Design review of an antibody Fv against a bacterial carboxymuconolactone decarboxylase family protein

Target sequence: MPNHPRVDAERYAEGVAKYREIYGPDLPLAEHGSSDFFDLMMGHLFGEVWTGEALPVATRRLLVMGVLAAQHEFDTLGIQFSNALRTGELTTDQVREVVIQLIPYVGYPSSGSLFRVSETAIANHGAVK

Starting Fv: VH: EVQLVQSGAEVKKPGSSVKVSCKASGGTFSYYYYSWVRQAPGQGLEWMGGILPIFGIINYAQKFQGRVTITADESTSTAYMELSSLRSEDTAVYYCARINFFSPLILIDSWGQGTLVTVSS VL: NFMLTQPHSVSESPGKTVTISCTRSSGSIGKLYVYWYQQRPGSAPTTVIYRDKNRPSGVPDRFSGSIDSSSNSASLTISGLKTEDEADYYCQSIDDSGTQYVFGGGTKLTVL

The site centred on a target loop running from G24 to E31. This loop offered hydrophobic side chains (P25, L27, P28, L29, A30), two acids (D26, E31) and backbone groups available for hydrogen bonding. Around it lay helical residues including R20, Y23, F38, I79, R86 and N124, with V128 near the C terminus. The starting Fv met the loop with both chains, and its heavy chain also reached the neighbouring helices.

Binder residues carry the prefix H: or L: for the heavy or light chain, and target residues have no prefix. Numbering is sequential along each chain and follows no antibody scheme. All structures and effects on binding were computed with a model, not measured. Each mutant was made from and compared with the baseline, the best design up to that point.

Mutant 1. H:Y31N, in CDR-H1, was predicted to be harmless. The tyrosine had rested against D75 and I79, whereas the smaller asparagine only grazed D75. That peripheral packing apparently contributed little, and the baseline was kept.

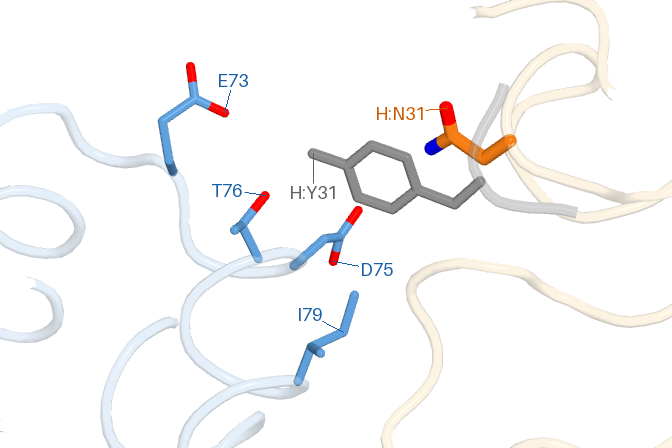
H:Y31N beside target E73, D75, T76 and I79, with the old side chain in gray, the new one in orange and target residues in blue. In every panel, a dashed line is a polar contact in that particular model; a bond that most other predictions lack is treated as absent in the text.

Mutant 2. With L:Y35S, in CDR-L1, the modelled interface was about as good as before. The tyrosine had formed a hydrogen bond with D26, and the much shorter serine made no lasting target contact. D26 also had a salt bridge to L:R51, which may have made this bond dispensable. The replacement was not carried forward.

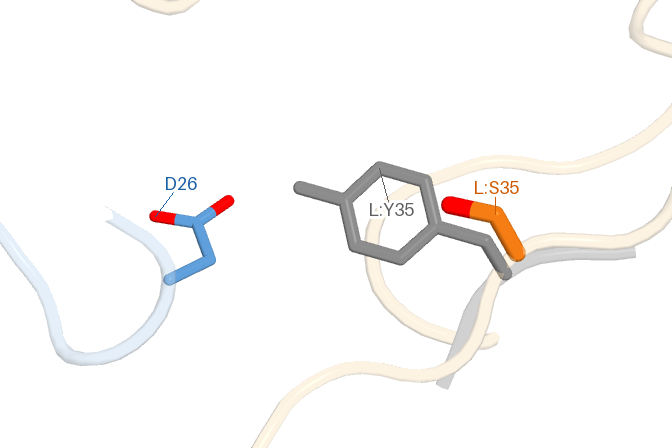
L:Y35S shown with target D26.

Mutant 3. H:F102L in CDR-H3 and L:N54D in CDR-L2 were together expected to leave affinity about the same. The phenylalanine had contacted L27 and I79, while the leucine lay against D75 and I79. L:D54 stayed on V128, as the asparagine had. Elsewhere H:I106 picked up L27, and H:F101 and L:R51 lost their packing against D26. These gains and losses may have balanced, and neither replacement was adopted from this mutant.

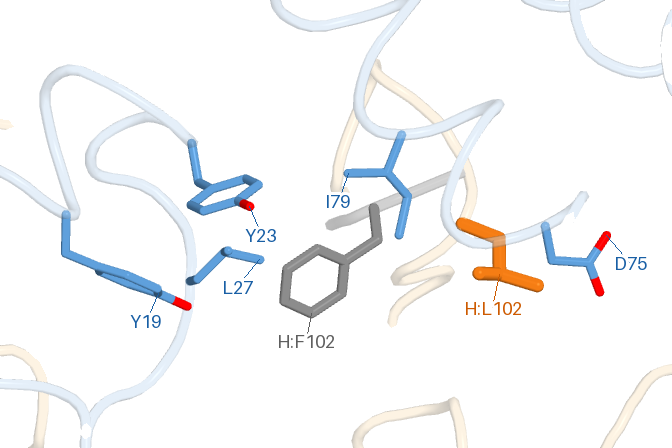
H:F102L among target Y19, Y23, L27, D75 and I79.

Mutant 4. The CDR-H1 replacement H:Y33K was predicted to be harmful. The tyrosine had packed against P28, a typically favorable pairing of an aromatic ring with proline. The mutant could not be placed reliably on the target, so the lysine's contacts were unknown. A flexible, charged side chain was plausibly a poor substitute for the ring, and the tyrosine stayed.

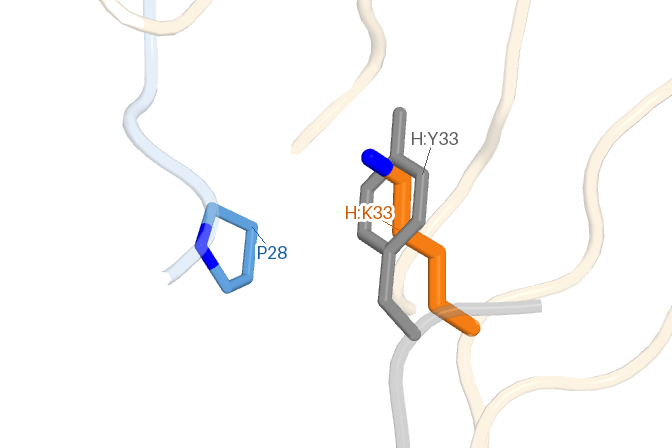
H:Y33K shown with target P28.

Mutant 5. When H:F102L was paired with L:R55V in CDR-L2, the modelled interface improved. The leucine gave up the phenylalanine's packing on L27 and I79 and only brushed D75 and I79, while H:F101 lost contact with D26. Neither L:R55 nor L:V55 touched the target consistently. The contacts did not explain the gain, and neither replacement was tested alone. Both entered the baseline.

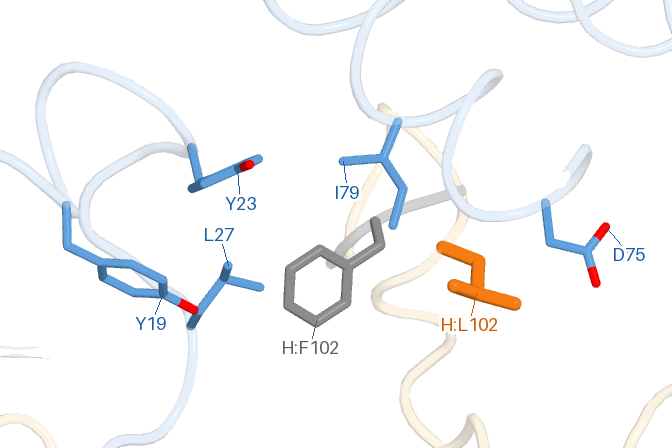
H:F102L with target Y19, Y23, L27, D75 and I79 around it.

Mutant 6. Combining H:I57V in CDR-H2 with L:S97K in CDR-L3 made no appreciable difference to predicted binding. Valine, one carbon smaller than isoleucine, kept A30 and F38 but no longer reached L29. The lysine, like the serine before it, made only glancing contact with R20 and L29. The hydrophobic patch seemed to tolerate a small trim, and the baseline stood.

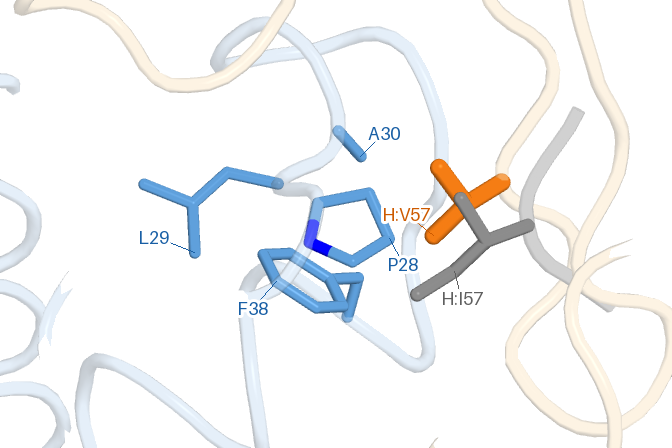
H:I57V beside target P28, L29, A30 and F38.

Mutant 7. L:L32G, in CDR-L1, was expected to enhance affinity. The leucine had packed against P25, and the glycine scarcely reached P25 or R20. However, L:K31 and L:D95 each gained a hydrogen bond from their backbone to R20, and L:I94 came to rest on D26. Removing the side chain, or adding glycine's backbone freedom, probably let the light-chain loops settle more closely around R20. This mutant became the baseline.

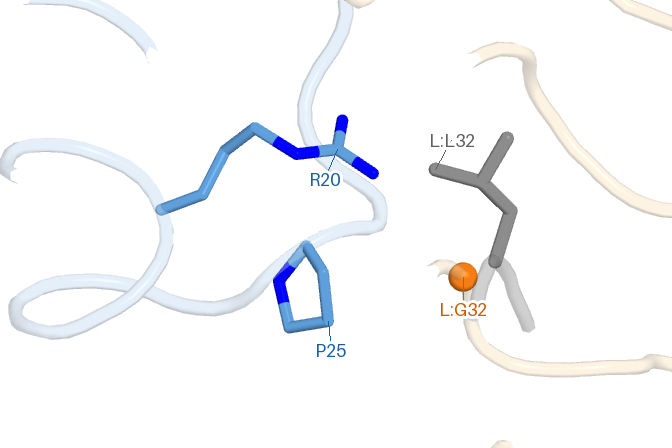
L:L32G near target R20 and P25.

Mutant 8. With H:I106N in CDR-H3 and L:T99K in CDR-L3, the modelled interface deteriorated sharply. H:I106 had by now been packing on L27, and the polar asparagine left that contact for a faint one with N124. The lysine still lay against E31 and exchanged the threonine's hydrogen bond for a salt bridge. The Fv also shifted on the target: H:I57 gained P28, but H:F55 lost F38, and the backbone bonds from L:K31 and L:D95 to R20 disappeared. Either replacement could have been responsible, and the new charge pair evidently did not compensate. Both were discarded.

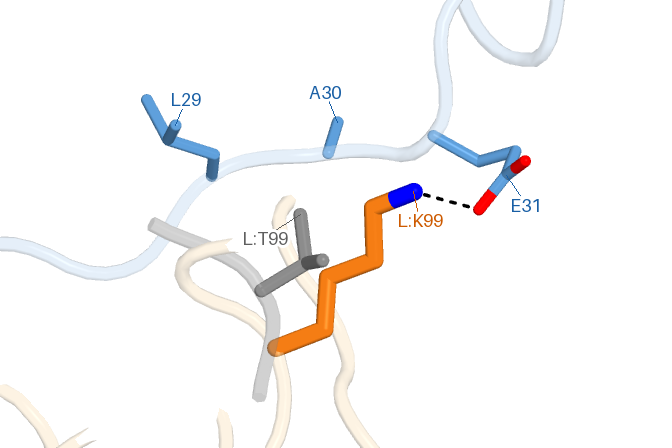
L:T99K beside target L29, A30 and E31.

Mutant 9. H:I106V on its own was predicted to be harmless. The valine preserved the contact with L27 and added one with D26. A smaller branched hydrophobic residue thus appeared sufficient here, but it offered no advantage and the isoleucine was retained.

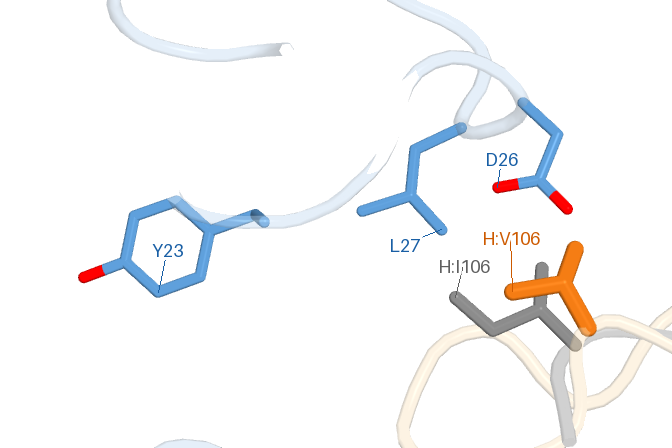
H:I106V with target Y23, D26 and L27.

Mutant 10. H:N59G in CDR-H2, together with L:V55L in CDR-L2, was expected to reduce affinity greatly. The asparagine had hydrogen-bonded to the backbone of L29, whereas the glycine had no stable contact, and H:F55 also lost F38. L:L55 stayed clear of the target, as the valine had. Loss of the bond to the central loop was the likelier cause, although an indirect effect of the light-chain replacement could not be excluded. The baseline was unchanged.

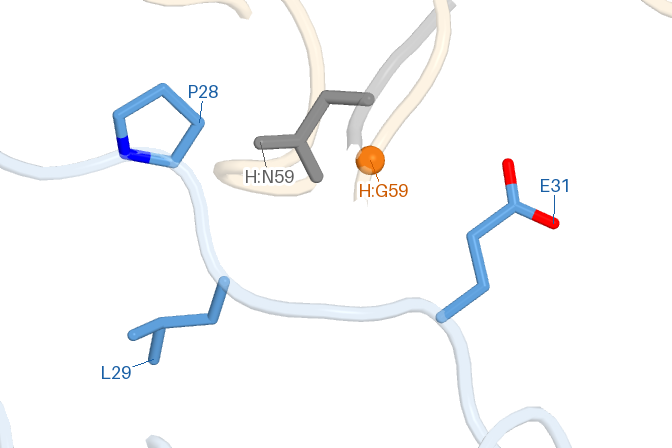
H:N59G near target P28, L29 and E31.

Mutant 11. Tested alone, L:N54D left the modelled interface neither better nor worse. Aspartate packed against V128 just as the similarly shaped asparagine had. L:Y50 gained a contact with V128, while H:I106 lost its contact with L27. This edge of the site seemed indifferent to the added negative charge, and the replacement was not kept.

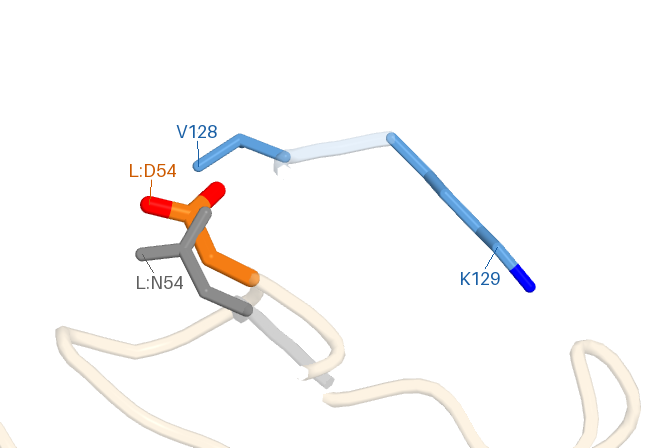
L:N54D beside target V128 and K129.

Mutant 12. The pair H:Y33M and H:N59F, in CDR-H1 and CDR-H2, was predicted to be very harmful. Methionine maintained the contact with P28. Phenylalanine spread across P28, L29 and A30, but its ring could not supply the asparagine's hydrogen bond to the L29 backbone. H:F55 lost F38, and L:K31 and L:D95 lost their bonds to R20. As in mutant 10, the result suggested a need for H:N59, though the loss of the H:Y33 ring may have contributed. Neither replacement was retained.

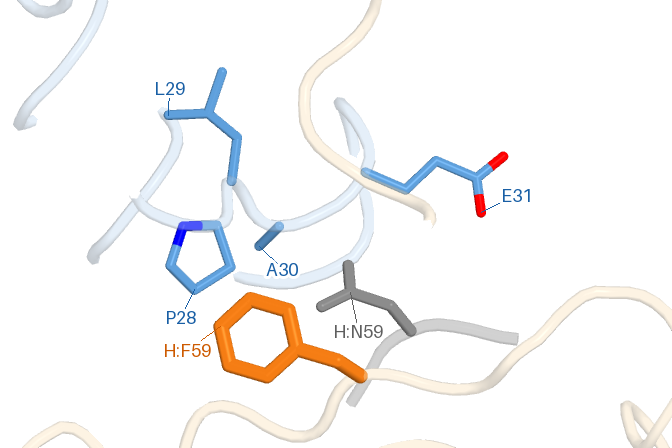
H:N59F with target P28, L29, A30 and E31.

Mutant 13. H:L105I in CDR-H3 and L:G98N in CDR-L3 were jointly predicted to be helpful. The isoleucine lay against N124, as the leucine had. The asparagine kept the glycine's backbone-to-backbone bond with L29, added hydrogen bonds to R20 and the backbone of L27, and packed against R20 and L29. Nearby, L:Y33 gained a backbone-to-backbone bond with P25 and a hydrogen bond to R86. An amide can both donate and accept hydrogen bonds, so its bridge between helix and loop was a plausible source of the gain, although no mutant isolated it. Both replacements joined the baseline.

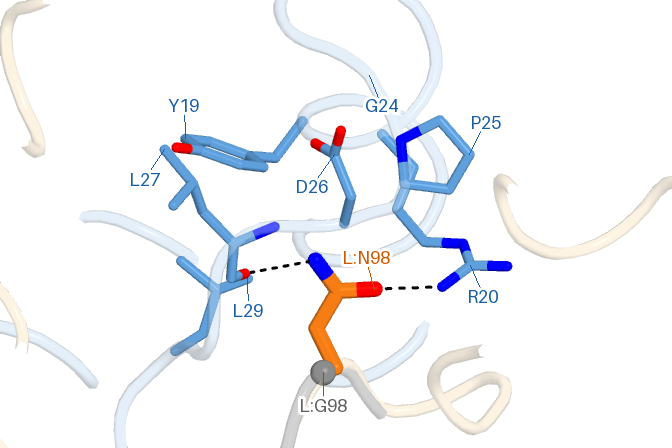
L:G98N among target Y19, R20, P25, D26, L27 and L29.

Mutant 14. L:N98D, at the same CDR-L3 position, was expected to reduce affinity. The aspartate retained the packing on R20 and L29 and the backbone bond with L29, and it formed a salt bridge with R20. It lost the hydrogen bond to the L27 backbone, presumably because a carboxylate has no hydrogen to donate to a carbonyl. That bond appeared to be worth more than charge pairing, and the asparagine remained.

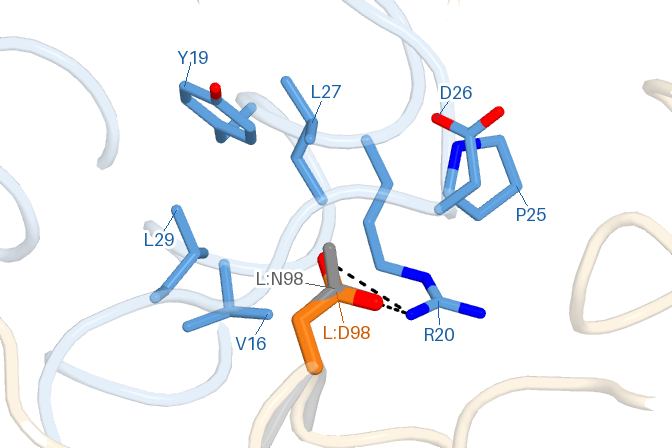
L:N98D among target V16, Y19, R20, L27 and L29.

Mutant 15. H:I57L in CDR-H2 with L:N54F in CDR-L2 left predicted affinity essentially level. Leucine covered the same L29, A30 and F38 patch as isoleucine, while the phenylalanine contacted H125 in place of V128. L:Y33 lost its bond to R86 and L:I94 its contact with P28, at no evident net cost. Both positions again looked tolerant, and the baseline was kept.

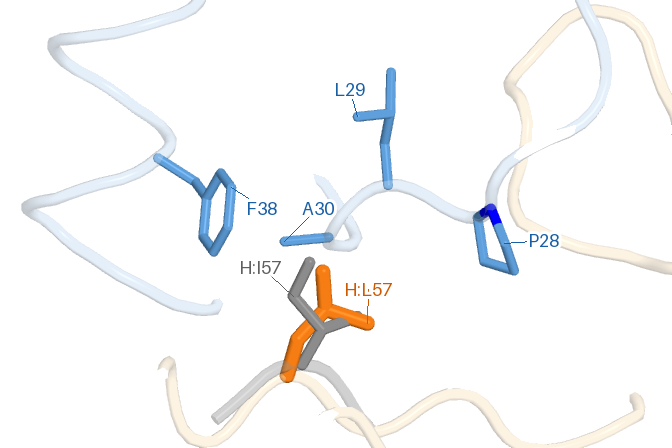
H:I57L beside target P28, L29, A30 and F38.

Mutant 16. After L:G32W in CDR-L1 and L:D96Y in CDR-L3, the modelled interface deteriorated severely. The tryptophan pressed against R20 and P25, which the glycine had hardly touched. The tyrosine packed on V16 and R20 but lacked the aspartate's backbone bond to R20. Although H:F101 gained P28, L:K31 lost its bond to R20 and L:Y33 lost its bonds to P25 and R86. The large rings probably crowded a region that depended on close backbone approach, but their separate effects were unresolved. Both were rejected.

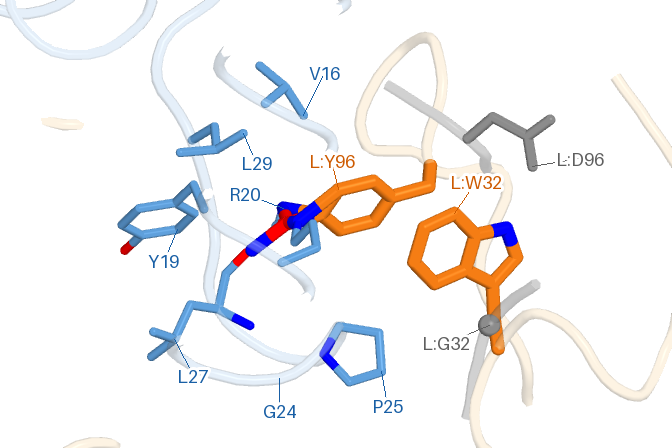
L:D96Y and L:G32W with target V16, Y19, R20, G24 and P25.

Mutant 17. H:Y33V in CDR-H1 combined with H:I105S in CDR-H3 was predicted to be harmful. Valine still reached P28, but serine kept only a trace of the isoleucine's contact with N124. L:N98 gained P25, while L:Y33 lost its backbone bond with P25, L:R51 its bond to the Y23 backbone, and L:I94 its packing on P28. One or both of the smaller side chains may have loosened the fit across the two chains. The baseline was retained.

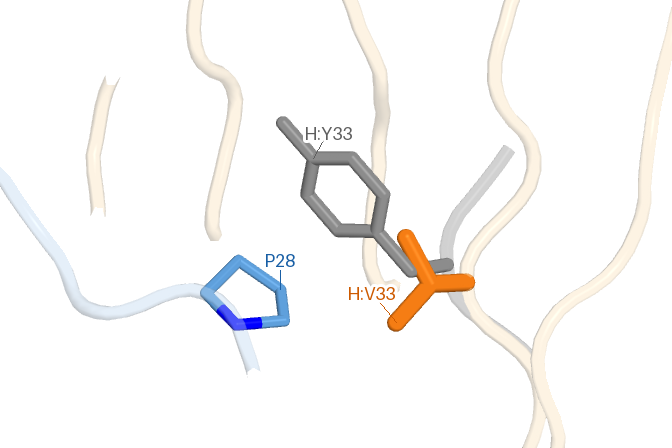
H:Y33V shown with target P28.

The best design was mutant 13, which carried H:F102L, H:L105I, L:L32G, L:R55V and L:G98N. Its interface was modelled with confidence, and it was predicted to bind far better than the starting Fv.

Final Fv: VH: EVQLVQSGAEVKKPGSSVKVSCKASGGTFSYYYYSWVRQAPGQGLEWMGGILPIFGIINYAQKFQGRVTITADESTSTAYMELSSLRSEDTAVYYCARINFLSPIILIDSWGQGTLVTVSS VL: NFMLTQPHSVSESPGKTVTISCTRSSGSIGKGYVYWYQQRPGSAPTTVIYRDKNVPSGVPDRFSGSIDSSSNSASLTISGLKTEDEADYYCQSIDDSNTQYVFGGGTKLTVL

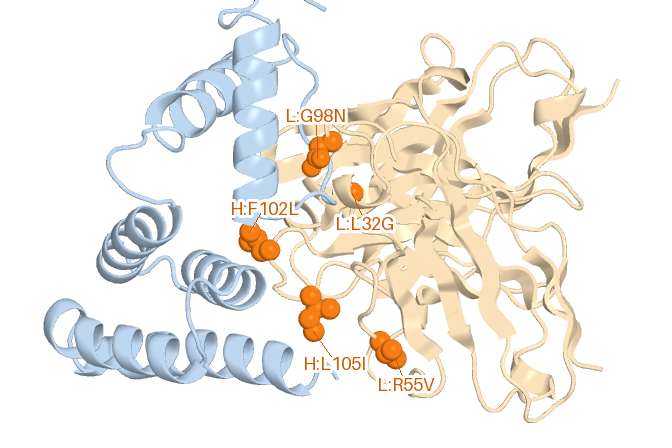
The whole final complex, with the target in pale blue, the binder in pale orange and side chains that differ from the start as orange spheres.

Overall, the predictions favored a binder that hydrogen-bonded to R20 and to the backbone of the target loop from P25 to L29. Asparagine suited L:98, where it linked R20 to the L27 backbone, and apparently H:59, where it held the L29 backbone. Glycine suited L:32, probably by letting the backbones of L:K31 and L:D95 join that of L:D96 around R20. L:Y33, L:R51 and L:Y101 made further polar contacts with the loop but were never varied.

Around this polar core, the favored design kept an aromatic ring at H:33 against P28 and aliphatic side chains at H:57 near A30 and F38, at H:105 against N124 and at H:106 against L27. Much of that evidence came from paired replacements. H:31, L:35, L:54 and L:97 tolerated the changes tried, without predicted benefit. The predictions argued against adding bulky rings around R20, giving up H:N59, and putting polar residues at H:105 or H:106 or a lysine at H:33. Neither mutant that gained a salt bridge came out ahead, and both lost hydrogen bonds involving backbone groups, so preserving those bonds appeared to matter more than adding charge pairs.